# Fitting a nanobody to the helices of hemerythrin

The site on hemerythrin posed a mixed chemical problem: its helices displayed aromatic rings among acidic and basic side chains. A binder had to cover nonpolar surface while giving partners to the polar groups it buried. All structures and binding effects described here came from computation, and none was checked by experiment.

Target sequence: MGKHAIPEPYKWNDSFQVFYDSIDKQHQGLFDGVFAVEKAPGDGGKLAALVKIVGDHFSAEEAMMTAKNYPAFSDHKAKHDEFLGTIKGLSAPVDGKTVDFAKDWLVNHIKEIDFGYKGKL

Starting nanobody: QVQLVESGGGLVQAGGSLRLSCAASRRISDNYSMAWFRQAPGKEREFVAKILLIGGTTTYGDSVKGRFTISRDKGKNTVYLQMDSLKPEDTAVYYCAAGDYMRAGPRPDGWDYWGQGTQVTVSS

Here is the predicted structure of the unmutated complex.
């Protein structure tokens, strides 16, 4: 099981679709947020904006899961909580290894975890 | 290719403390988590604690929360488990594990590398 390829430039594309318009739009915003931190790792404002949009997205996605009693909700939320806790603990400047982790996390979370809810929400 | 070696186990009275170490034979990727599990005789391996190597986020099993602390030597290939307020119920073989952050969780089957374990015995 290999990791999914990281797009270059770092941007959402159709291979990431989960086919819920609100979630797909929110995912596009997450890619843009991570890319903004990559381009300006010393900018604490961009880091703070990323933390906020990630938190808001996770809340919205989790609400859709709970509304449908999605069976894997608890495991899914645990992954959200770990990532959100990690990025909340960061300070600018964000080092390159941490940026690479965030890029890899988002790609693989969507394709390995979010794809599990396709057609079920 | 990574070998994990635990040390620091032993016999201790209830209420006492021990510190376990897990040395890795090579530097482990920051994409990994490292963890401690334990196994008492006749029981399944139980999740104790994990640390995400990037950023240092920690997670604990309910039975050890507030008593055990996982940590990492920042520049080294070593992870520690500080065990305080030990109880007889903590008696087990303690295993170090390492695994990719996406698969590493409270179930043992998500972990790529395991040590051979170190015995901790807590007498009443």

Residues are numbered sequentially along each chain, without an antibody numbering scheme. Mutations always refer to the binder. Each variant was made from, and compared with, the best design so far, called the baseline.

## CDR2 and the flanking loops

The first variant was I54Y+R107H. Binder Ile54, in CDR2, had packed against target Lys97, Thr98 and Phe101, while Arg107, in CDR3, had formed a salt bridge with target Asp75. The variant ranked far worse, and no reliable complex emerged. Histidine is shorter than arginine and mostly neutral, so the bridge may have failed, though the tyrosine could also have been responsible.

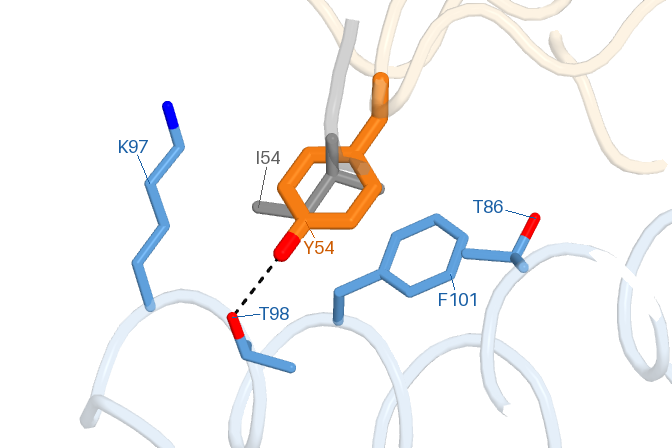
I54Y beside target Thr86, Lys97, Thr98 and Phe101, with the old side chain gray, the new one orange and target residues blue. The close-ups each come from a single predicted structure, whose polar contacts are dashed; some don't hold up in repeat predictions, and the text doesn't count them.

N31S+I54F changed the same isoleucine along with CDR1 Asn31, which had only grazed target Lys3. Predicted binding improved, and this became the baseline. Ser31 just reached target Met1. Phe54 kept the isoleucine's partners and added target Thr86, which binder Leu52 released. A broader nonpolar ring plausibly covered this patch better, although its effect was not separated from the serine's.

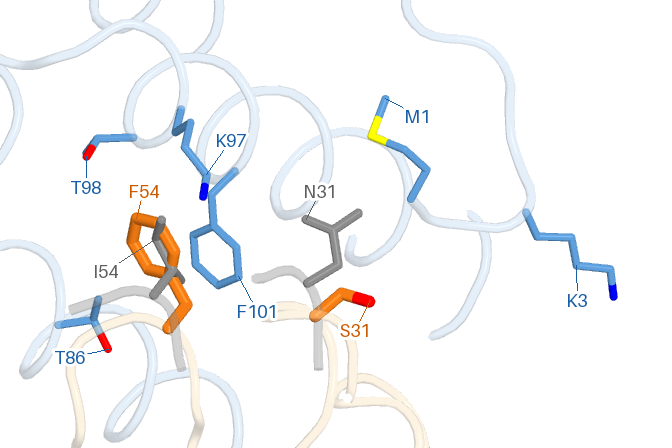
I54F and N31S with target Met1, Lys3, Thr86, Lys97, Thr98 and Phe101.

## The center of CDR3 and its surroundings

In I28L+Y101Q, CDR1 Ile28 had lacked a stable target contact. CDR3 Tyr101 had packed on target Trp105 and hydrogen-bonded to its backbone and to target Asp104, while its own backbone bonded to target Lys79. The variant was inferior by the score. Leu28 made no lasting contact, and Gln101 kept the Lys79 bond and touched target Phe101 but lost the other interactions. Binder Phe54 and Met102 also lost contacts, suggesting that glutamine supported the surrounding interface less well.

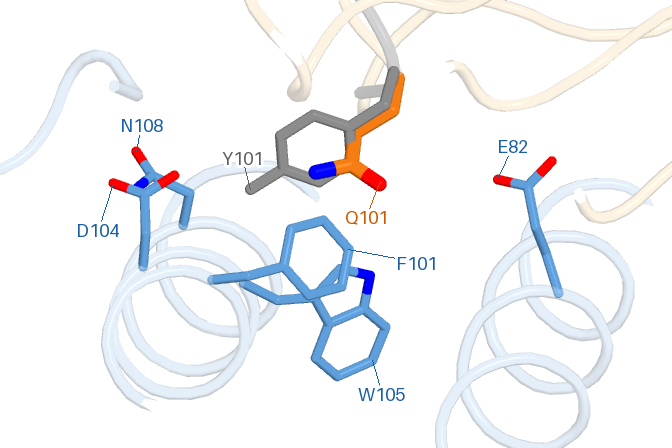
Y101Q near target Phe101, Asp104 and Trp105.

K50E+Y101G replaced that tyrosine and CDR2 Lys50, which had paired with target Glu82 while lying near target Lys79. Predicted binding was greatly reduced. The complex could not be placed with confidence, but both changes looked costly: one set acid against acid, and the other removed a whole side chain.

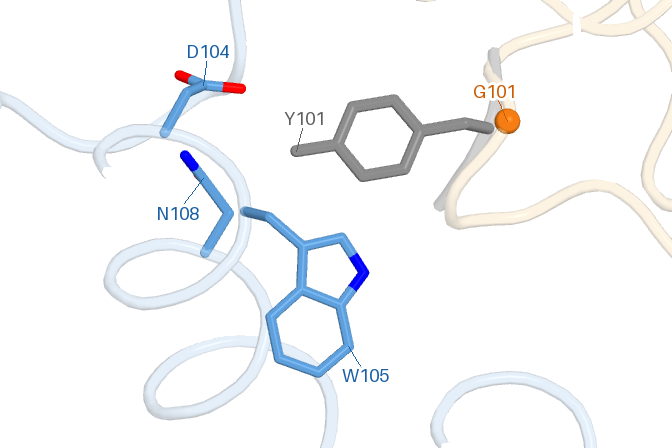
Y101G laid onto the baseline pose, beside target Asp104, Trp105 and Asn108.

Y101F+M102Y removed the hydroxyl that Tyr101 could offer near target Asp104 and Trp105. It also replaced Met102, which had packed on target Asn108, His109 and Ile113 and made a backbone hydrogen bond to Lys79. This variant ranked worse. The new phenylalanine packed on target Phe101, Asp104 and Trp105 without hydrogen bonds, and Tyr102 lay against target Gly2, Asn108 and Glu112. Gains elsewhere apparently could not offset the lost bonds or the shift away from His109.

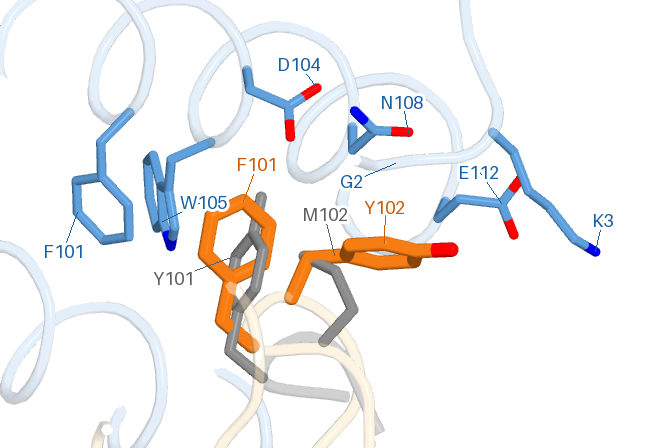
M102Y and Y101F with target Phe101, Asp104, Trp105, Asn108 and Glu112.

G105S+P106A altered adjacent CDR3 residues, neither of which had steadily touched the target. The variant was far superior by the score, and both mutations were carried forward. The new residues made no steady contacts either, so contacts did not explain the gain. Replacing glycine and proline changes the available backbone angles, which may have helped the loop adopt a suitable shape.

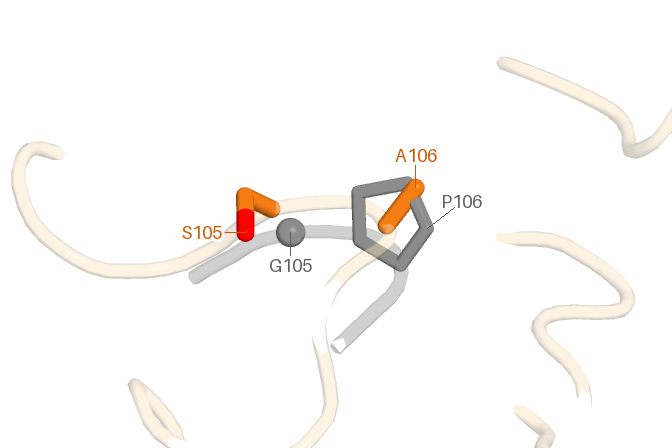
P106A and G105S, with no target residue close enough to be drawn.

## The surface around target Glu82 and Phe101

K50R+T57G changed the lysine paired with target Glu82 and CDR2 Thr57, which had packed on Glu82 and hydrogen-bonded to target Thr86. The variant was predicted to bind more weakly. Arg50 retained the salt bridge but lay near the like-charged target Lys79, and Gly57 only skimmed the surface. Neighboring contacts rearranged, with binder Phe54 leaving Thr86. Keeping the charge was insufficient here, perhaps because threonine's hydroxyl and packing were gone.

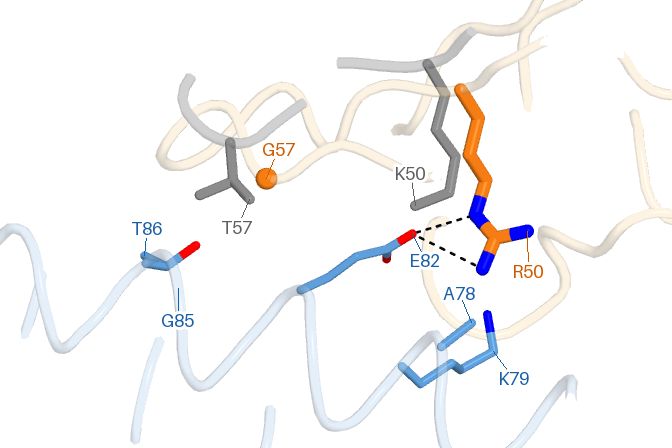
K50R and T57G near target Lys79, Glu82 and Thr86.

In S31L+Y101L, Ser31 had barely reached target Met1, whereas Tyr101 had packed on target Phe101 and Trp105 and made its earlier hydrogen bonds. Predicted binding was essentially unchanged, and the baseline stayed. Leu31 packed on target Met1, Phe101 and Asp104, while Leu101 retained only the Phe101 packing and the Lys79 backbone bond. A gain in CDR1 may have balanced a loss in CDR3.

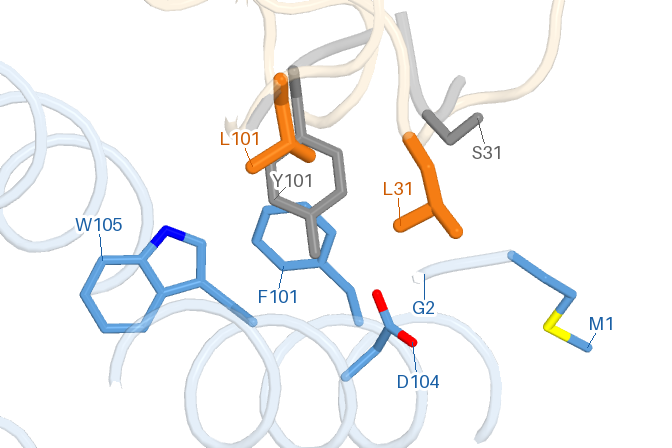
Y101L and S31L with target Met1, Phe101, Asp104 and Trp105.

## CDR2 packing and the patch around target Asn108

L52R+M102D put charges in place of CDR2 Leu52, which had rested on target Glu82, and Met102, which had covered target Asn108, His109 and Ile113. It ranked far worse and yielded no dependable pose. Burying either charge could have been expensive, since charged groups must shed tightly held water.

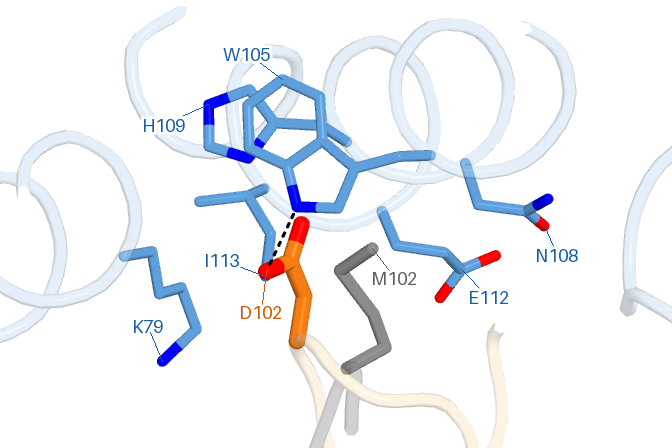
M102D near target Asn108, His109, Glu112 and Ile113.

F54I+M102E changed the same methionine and restored isoleucine where Phe54 had spanned target Thr86, Lys97, Thr98 and Phe101. By the score, it was far inferior. Ile54 reached only Thr98 and Phe101, and Glu102 left His109 and Ile113 and lay against target Glu112. Reduced coverage and repulsion between acids probably both contributed.

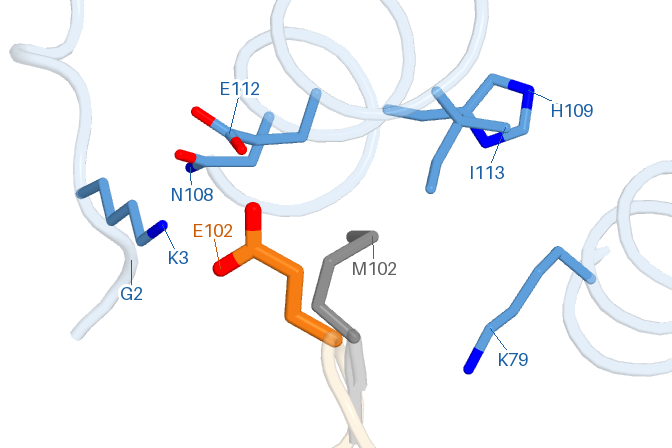
M102E beside target Asn108, His109, Glu112 and Ile113.

F54V+Y101L removed both the ring over target Thr98 and Phe101 and the ring against target Trp105. Predicted binding was sharply reduced, with no trustworthy pose. Leu101 had been tolerated alongside Leu31 and Phe54, so the small valine, the absence of Leu31, or both may have made the difference.

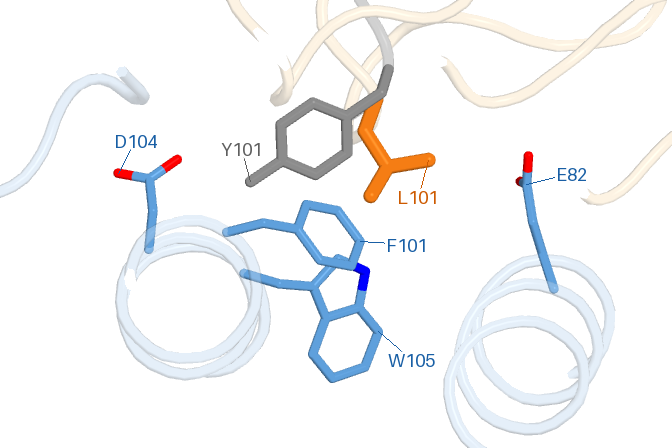
Y101L near target Glu82, Phe101, Asp104 and Trp105.

## CDR1 and the contacts along CDR3

S31Y+D109G replaced the serine that had brushed target Met1 and CDR3 Asp109, which had made no stable contact. The variant ranked far better and became the baseline. Tyr31 packed on target Met1, Phe101 and Asp104 and hydrogen-bonded to the Phe101 backbone. Binder Leu52 also gained Phe101, while Met102 lost target Ile113. Tyrosine's added coverage and hydrogen bond offered a likely explanation, although Gly109, still away from the target, could have helped through loop shape or charge.

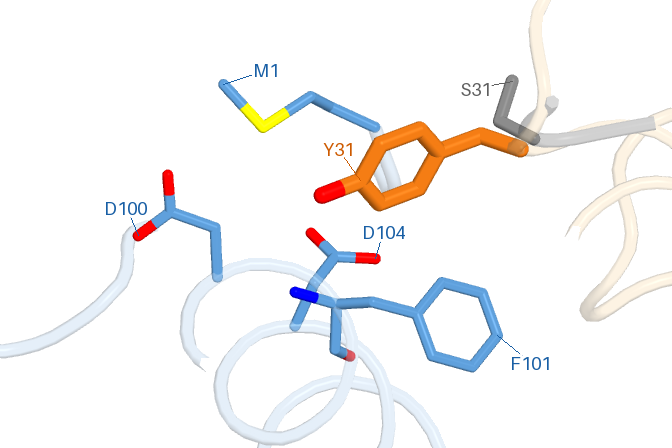
S31Y with target Met1, Asp100, Phe101 and Asp104.

Y31R+M102F exchanged that tyrosine over target Phe101 and Met102, which now packed on target Trp105, Asn108 and His109. The variant was predicted to bind much more weakly. Arg31 formed a salt bridge with target Asp104 but lost the packing, and Phe102 lay against target Lys3 and Glu112. As with Tyr102, the rigid ring seemed unable to settle where methionine had.

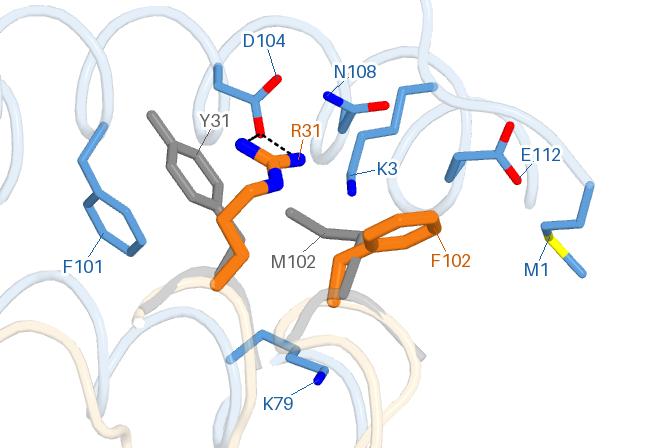
M102F and Y31R with target Lys3, Phe101, Asp104 and Glu112.

M102Q+A104Q changed the methionine against target Trp105, Asn108 and His109, and CDR3 Ala104; both had bonded to target Lys79 through their backbones. The variant ranked worse. Those bonds persisted, and new ones linked Gln102 to the target Trp105 backbone and Gln104 to target Glu82. However, His109 packing disappeared, binder Tyr31 lost its hydrogen bond, and Phe54 left target Thr86. The added polar contacts apparently did not repay these losses.

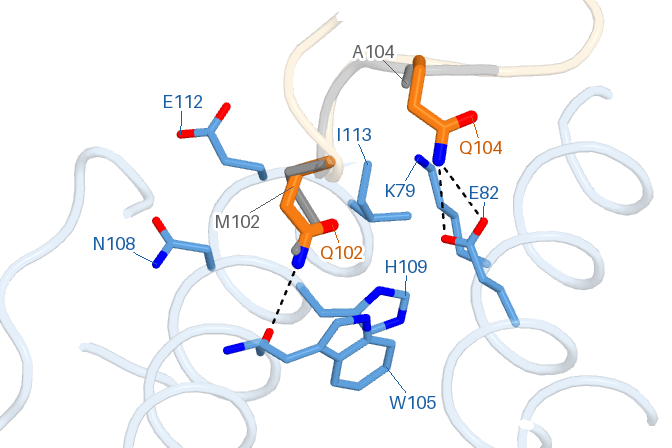
M102Q and A104Q near target Lys79, Glu82, Trp105, Asn108 and His109.

S33Y+R107K replaced CDR1 Ser33, which had lightly touched target Glu82, and the arginine paired with target Asp75. It was far inferior by the score. Tyr33 packed on Glu82 and hydrogen-bonded to it and to target Lys79, and Lys107 kept the salt bridge, but binder Met102 lost its Lys79 bond. The contacts did not account well for so large a drop; crowding near Lys79 was one possibility.

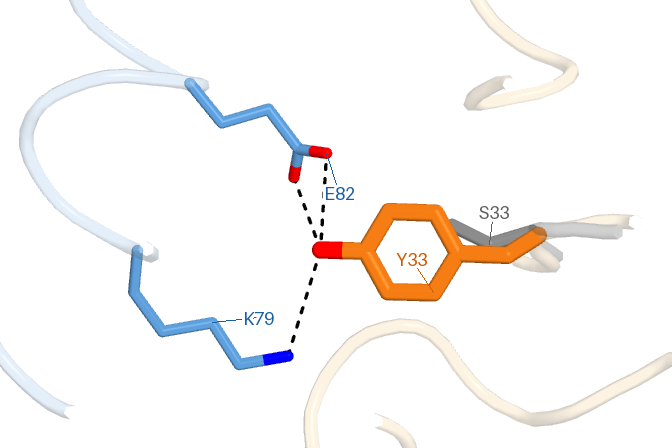
S33Y beside target Lys79 and Glu82.

## The assembled interface

The best design carried N31Y+I54F+G105S+P106A+D109G relative to the start. It ranked far better than the starting nanobody, and its interface was predicted with confidence.

Final sequence: QVQLVESGGGLVQAGGSLRLSCAASRRISDYYSMAWFRQAPGKEREFVAKILLFGGTTTYGDSVKGRFTISRDKGKNTVYLQMDSLKPEDTAVYYCAAGDYMRASARPGGWDYWGQGTQVTVSS

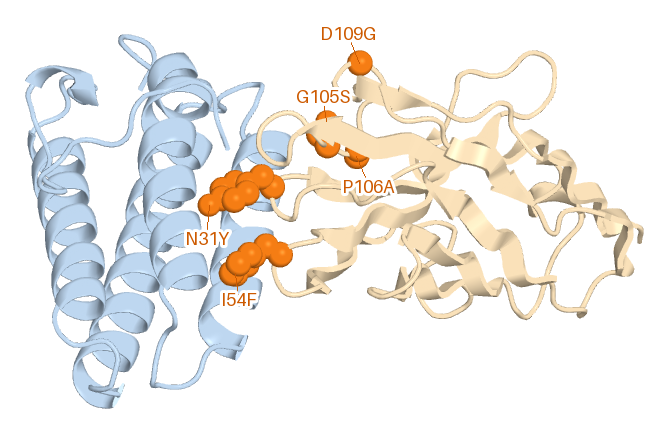
The whole final complex, with the target pale blue, the binder pale orange and side chains that differ from the start as orange spheres.

The predictions favored aromatic coverage around target Phe101, with binder Tyr31, Phe54 and Tyr101, assisted by Leu52. The tyrosines also supplied hydrogen bonds, while flexible, nonpolar Met102 fitted against target Trp105, Asn108 and His109. The best design retained positive side chains at binder positions 50 and 107 for target Glu82 and Asp75, Thr57 for target Thr86, and CDR3 backbone bonds to target Lys79. Away from the contacts, the Ser105 and Ala106 pair was favored.

The predictions argued against smaller side chains at binder position 54, acids at 50, charges at 52, acids or rings at 102, and bulk at 33. These cautions came from paired mutations and remained tentative individually. Overall, the models favored preserving the packed surface and its polar partners over adding hydrogen bonds or salt bridges at their expense.